# Swapping side chains on a minibinder for the PLEKHA7 PH domain

How do you grip a surface where greasy side chains sit among hydroxyls, charges and exposed backbone? Covering the greasy parts is usually favorable, but any polar group buried along the way gives up its water and needs another partner. That is the problem posed by the strands and loops of this site on the PH domain of mouse Pleckstrin homology domain-containing family A member 7 (PLEKHA7).

Target sequence: PVVVRGWLHKQDSSGMRLWKRRWFVLADYCLFYYKDSREEAVLGSIPLPSYVISPVAPEDRISRKYSFKAVHTGMRALIYSTTTAGSQMEHSGMRTYYFSADTLEDMNAWVRAMNQAAQ

The starting binder, a helical protein of 80 residues: SEELRKIASFYLLFLVFLYERAIKEGGNKELFKIADKLFKANQEALRKGDYKEFEKLMKKELGENYEKFMKQFKEQMAKQ

In silico complex, binder last:
């Protein structure tokens, strides 16, 4: 069943770090995102149990308000310590994702829901 | 669609299981590479709305381990 759905900005995986507005659906412990609320073609997906949801840090260089991130920490750190091909993991969806909500209330609701799915 | 998301979620969580196993095996690089390949295939299958090629690739890449890993994954999910 769907837990939450709505708009968030997500930083694009391209080298330009552009912010794109996407329609997100949190369901079945996974986050799916679409171009808009018609939910026609899935643009991507994030399996939350492999992520930690946390505030952005100064080193992330994120200036947008109400921002937070999903970090594939323990497993990603171990993989990175055994390889030097960090950029390749961005294409697998195991990369860090940065999100920005429209309001503090929206951010808190998303973070709460995503943390529960990530447990 | 909701049905497609359910299929995608099942396989995405299976891929999480594979990553966790690779870590437990001391950084099993081959299993990591297989999981990464399958993650990309899952994204494509979800975009196309068709999982036939993904399932074929998954069984090919995991070979003899497919049945064992899938059984273990389903047992883990049943406990949760």

All structures and binding effects here are model predictions, so experiments might show something different. Each mutant makes one swap in the current lead, meaning the best design so far, and is compared with it.

## S9A

Q: Binder S9, in helix 1, rests against target D28. How does S9A change binding?

A: It boosts predicted binding, and S9A joins the current lead. The alanine only grazes target D28, C30 and F32, and binder Q43 loses its hydrogen bond to target S45. The contacts don't explain the gain, though alanine's preference for helices may contribute.

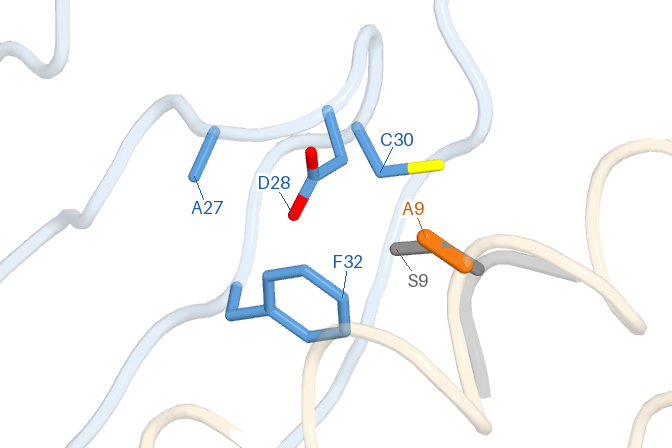
S9A near target A27, D28, C30 and F32, with the old side chain gray, the new one orange and target residues blue. In every panel, a dashed line is a polar contact in that particular model; a bond that most other predictions lack is treated as absent in the text.

## L13Y

Q: Binder L13, in helix 1, lies against target Y29 and P49. If the budget covers only improvements, does L13Y qualify?

A: It doesn't; predicted binding falls sharply. The binder can no longer be placed on the target with confidence, so there are no contacts to interpret. Tyrosine may be too bulky for the space leucine fills.

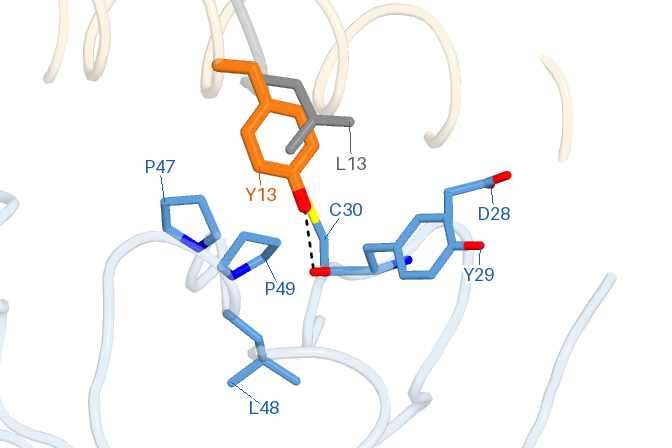
L13Y with target Y29, C30, P47 and P49.

## Q72E

Q: Binder Q72, in helix 4, makes no lasting contact with the target. Does binding go down after Q72E?

A: No, it is predicted to stay about level, and the swap is not kept. Glutamate doesn't engage the target either, so its charge is probably too distant to matter.

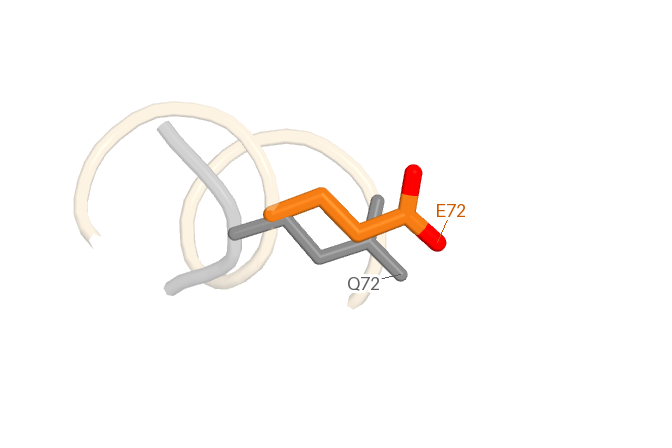
Q72E, with no target residue close enough to draw.

## F39L

Q: Binder F39, in helix 2, covers target P47 and G93. Would F39L make the complex more or less stable?

A: Less stable, in the model. Leucine finds no consistent partner, the binder shifts, and binder F32 leaves target M75. The aromatic ring likely offers proline and glycine a broad face that leucine cannot match.

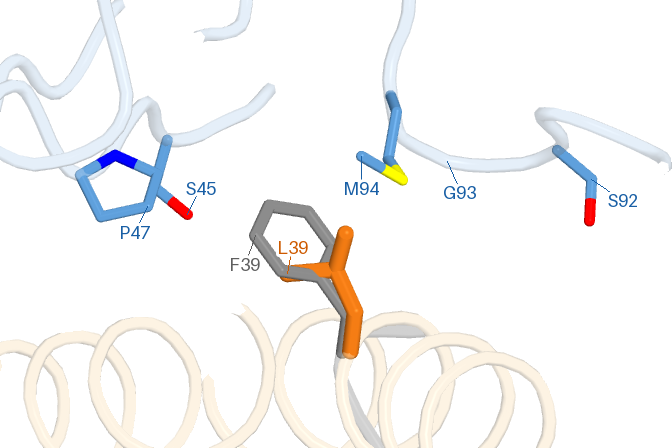
F39L with target P47, S92 and G93.

## D36T

Q: Binder D36, also in helix 2, touches H91 in a target loop. What does D36T do to binding?

A: It erodes predicted binding severely. Threonine meets target M94 instead, and the pose moves, with binder I23 reaching target A77 and binder F32 losing target M75. Aspartate's carboxylate may help position helix 2 against this loop.

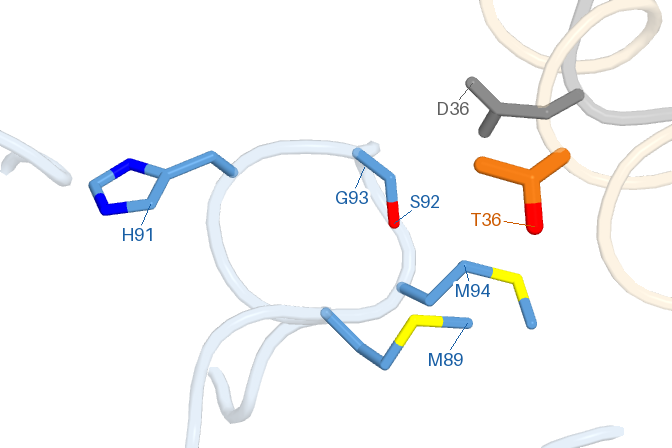
D36T with target H91, S92, G93 and M94.

## R5K

Q: Binder R5, in helix 1, leans on target F32, hydrogen-bonds to target Y34 and forms a salt bridge with target E39, all near the target's own positively charged R5. Does R5K qualify as an improvement?

A: It doesn't; computed binding drops steeply. Lysine keeps the salt bridge and touches target V25, F32 and Y34, but the hydrogen bond disappears. The binder shifts, taking its F39 off target P47. Positive charge alone seems insufficient without arginine's reach and hydrogen-bonding geometry.

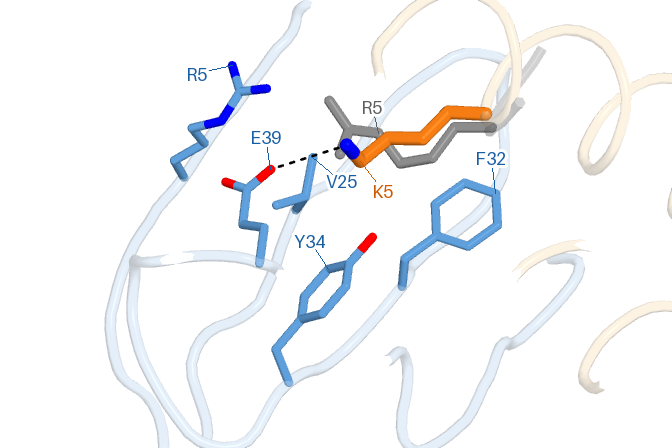
R5K with target R5, V25, F32, Y34 and E39.

## L46W

Q: Binder L46, in helix 2, nestles against target F32 and V42. Does binding go down with L46W?

A: Yes, predicted binding goes down. Tryptophan keeps those partners and adds target Y34, but among other rearrangements, binder R5 loses its hydrogen bond to that tyrosine and binder L13 leaves target Y29. The large ring probably crowds its neighbors.

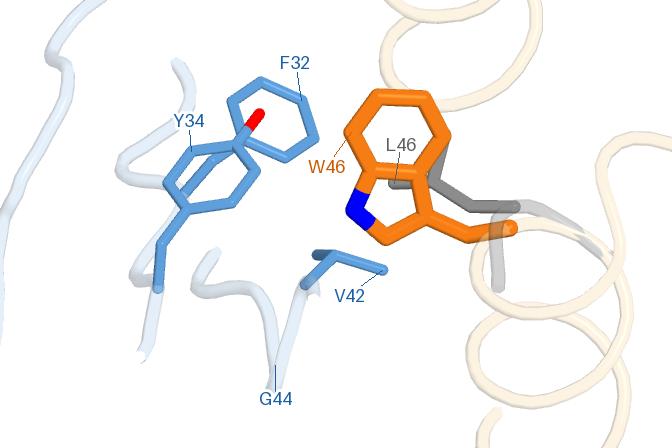
L46W with target F32, Y34, V42 and G44.

## A8F

Q: Binder A8, in helix 1, sets its methyl group against target F32. Would the complex be more or less stable with A8F?

A: Far less stable, by prediction, and no reliable bound arrangement emerges. The helix probably passes too close to the target strand to fit a ring between them.

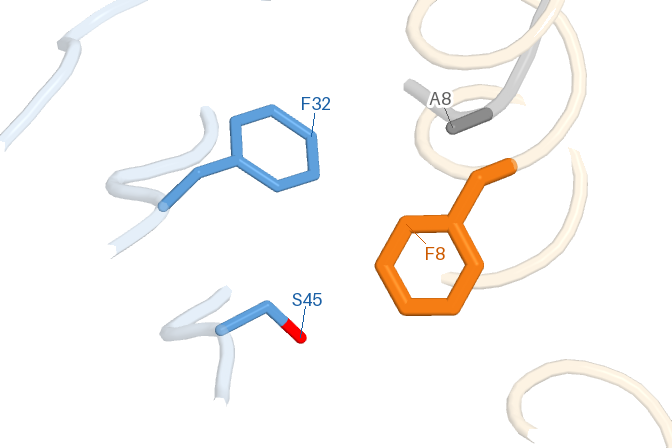
A8F with target F32 and S45.

## R5T

Q: Back to binder R5 and its target partners F32, Y34 and E39. How does R5T change binding?

A: It erodes modelled binding. Threonine still touches target F32 but makes neither the hydrogen bond nor the salt bridge. Removing the repulsion from target R5 apparently doesn't repay those losses.

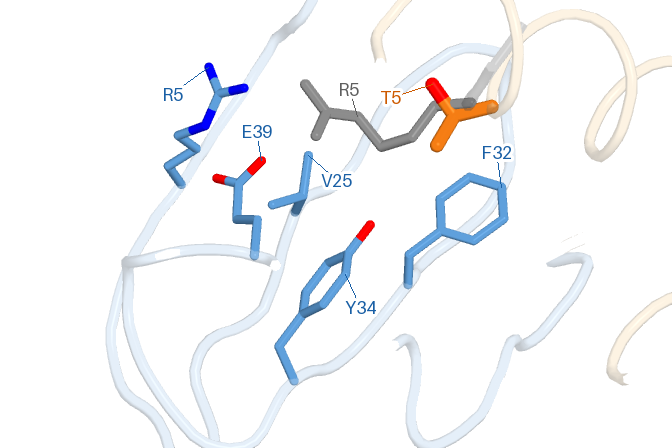
R5T with target R5, F32, Y34 and E39.

## R5I

Q: R5I puts a hydrocarbon side chain where binder R5 meets target F32, Y34 and E39. Does it earn a place in the budget?

A: It doesn't; predicted binding is much weaker. Isoleucine retains only target F32. Lysine, threonine and isoleucine all lose the hydrogen bond to target Y34, suggesting that it matters, although the contacts don't explain why threonine suffers least.

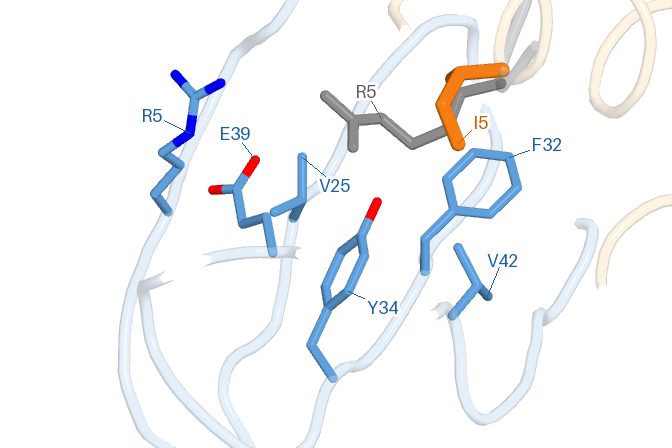
R5I with target V25, F32, Y34, E39 and V42.

## K40D

Q: Binder K40, in helix 2, just brushes target S92. Does binding go down when K40D reverses its charge?

A: No, predicted binding goes up greatly, and K40D joins S9A in the current lead. Aspartate hydrogen-bonds to target S92. Binder Y19 and F32 now reach target H91, and binder I23 reaches target M94, while contacts with target G74 and M75 fall away. A short hydrogen-bond acceptor seems to settle the binder against the target's H91–M94 loop.

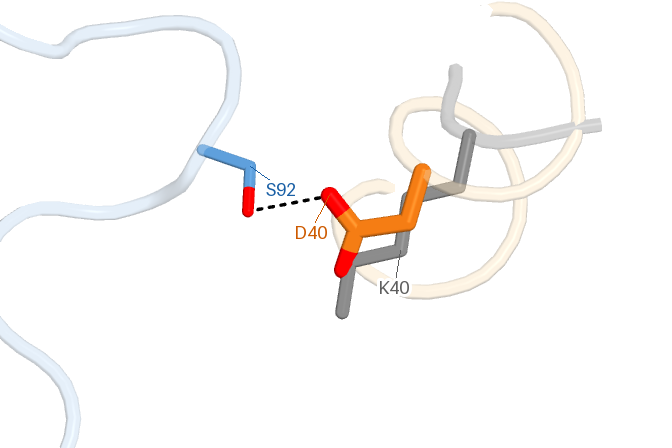
K40D with target S92.

## A8L

Q: Binder A8 faces the ring of target F32. Would A8L leave the complex more or less stable?

A: Much less stable, according to the model. Leucine still touches target F32, but binder L46 loses its hold on that ring, and binder I23 leaves target M94. Together with A8F, this suggests room for only a small side chain.

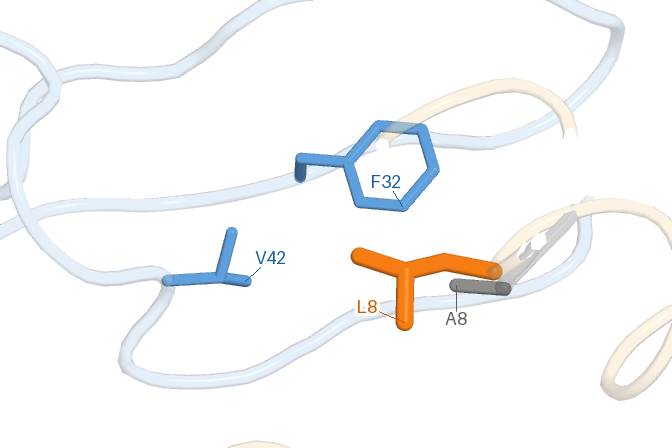
A8L with target F32 and V42.

## Y19F

Q: Binder Y19, in helix 1, lies along target H91, G93 and M94 and hydrogen-bonds to the backbone of that glycine. What does Y19F do to binding?

A: It erodes predicted binding badly. Phenylalanine keeps the ring contacts but cannot make the hydrogen bond, and a new one from binder D36 to target S92 doesn't compensate. Since the swap removes only the hydroxyl, that group looks like an important anchor.

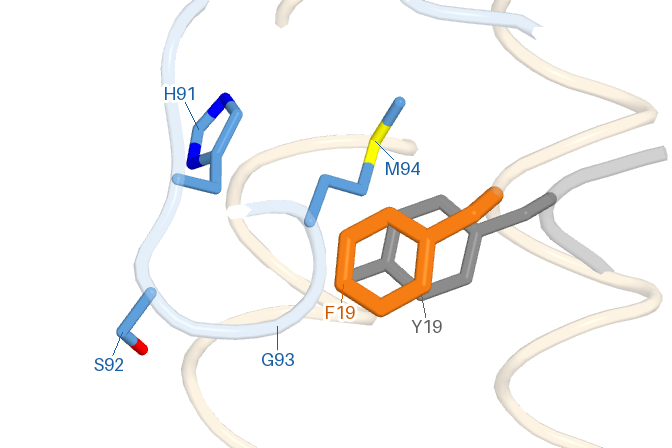
Y19F with target H91, S92, G93 and M94.

## Y19S

Q: Y19S puts a hydroxyl on a short side chain where binder Y19 meets target H91, G93 and M94. Does it qualify as an upgrade?

A: It doesn't; computed binding falls a long way. Serine has no steady hold on the target, the pose shifts, and binder E20 and D36 lose their hydrogen bonds to target S50 and H91, respectively. A hydroxyl presumably helps only if it can reach the loop.

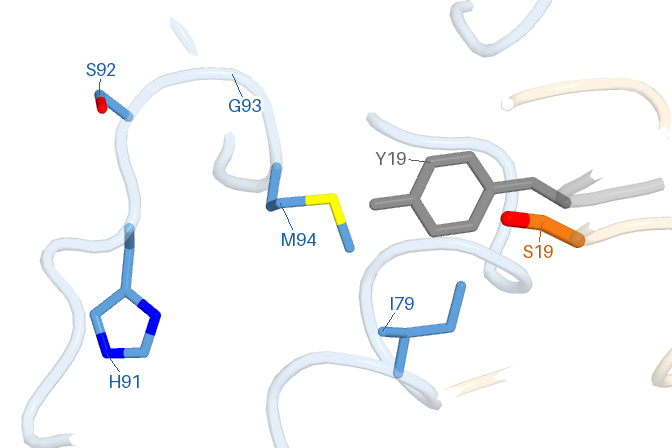
Y19S with target I79, H91, G93 and M94.

## L12N

Q: Binder L12, in helix 1, sits against target C30 and P47. Does binding go down after L12N?

A: No, it is predicted to go up, so L12N enters the current lead. Asparagine keeps those contacts and adds a hydrogen bond to target S45. Binder K6 also gains a salt bridge with target D28, while binder L46 and R47 meet target G44 and L43, respectively. The amide probably works because it fills similar space while satisfying a polar neighbor.

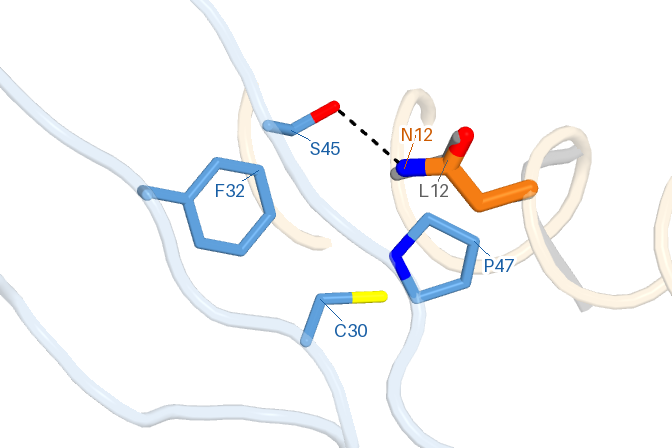
L12N with target C30, F32, S45 and P47.

## F32L

Q: The binder's own F32, in helix 2, touches target L78 and H91. Would F32L make the complex more or less stable?

A: About equally stable in the prediction, so the current lead stands. Leucine keeps the same partners, and binder I23 picks up target G74. An aromatic ring seems optional here.

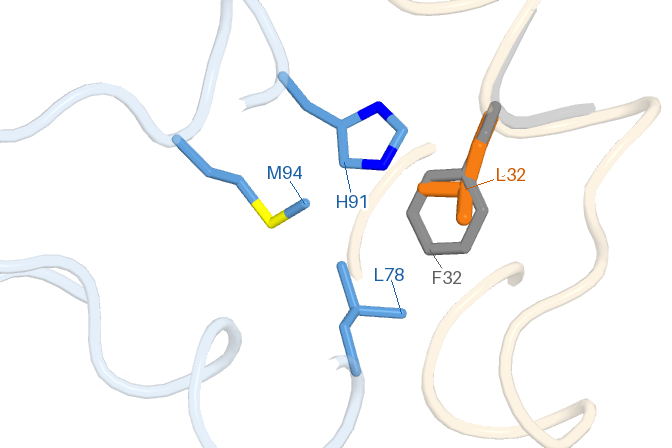
F32L with target L78, H91 and M94.

## L46V

Q: Binder L46 now contacts target F32, V42 and G44. How does L46V change binding?

A: It leaves predicted binding about as is, and the swap is not carried forward. Valine touches only target V42. Set beside L46W, this suggests that the position tolerates shrinking better than growing.

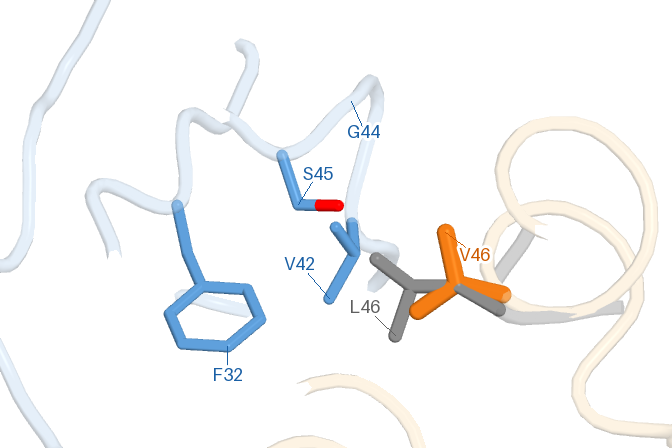
L46V with target F32, V42, G44 and S45.

## Y19L

Q: Binder Y19 spans target H91, G93 and M94, with its hydroxyl bonded to the loop's backbone. Is Y19L worth a place in the budget?

A: It isn't; predicted binding goes down. Leucine keeps target G93 and M94 but loses target H91 and the hydrogen bond, and the salt bridge from binder K6 to target D28 also goes. Every replacement tried here loses the backbone bond, making that a likely shared cause. The contacts don't explain leucine's milder penalty, which comes against a different lead.

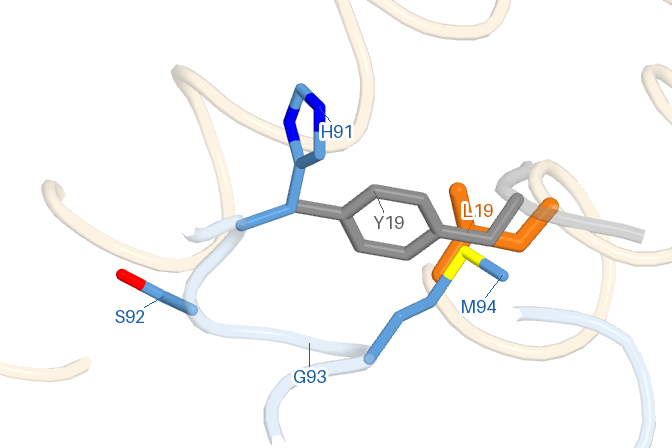
Y19L with target H91, S92, G93 and M94.

## S9A, L12N and K40D together

The best design carries S9A, L12N and K40D. It is predicted to bind far better than the start, and its interface is modelled with confidence.

Final sequence: SEELRKIAAFYNLFLVFLYERAIKEGGNKELFKIADKLFDANQEALRKGDYKEFEKLMKKELGENYEKFMKQFKEQMAKQ

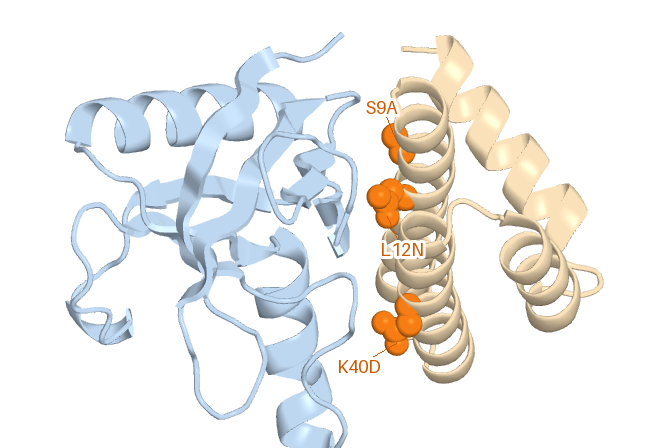
The whole final complex, with the target pale blue, the binder pale orange and the side chains changed by S9A, L12N and K40D as orange spheres.

## What this target wants

The predictions favor snug packing combined with well-placed hydrogen bonds. Along the target's strands, they favor arginine at binder position 5 to reach target Y34 and E39, alanine at binder positions 8 and 9, and asparagine at binder position 12 to pair with target S45. Binder L13 and F39 supply hydrophobic cover for target P49 and P47, respectively.

At the target's H91–M94 loop, they favor tyrosine at binder position 19, whose ring carries a hydroxyl to the backbone, and aspartates at binder positions 36 and 40 to engage target H91 and S92.

There is some latitude elsewhere in the binder: leucine at 32, valine at 46 and glutamate at 72 each leave predicted binding about level. The predictions argue against adding bulk at binder positions 8, 13 and 46, trimming the ring at 39, or giving up the specific polar groups at 5, 19 and 36, even for a substitute as similar as lysine for arginine or phenylalanine for tyrosine.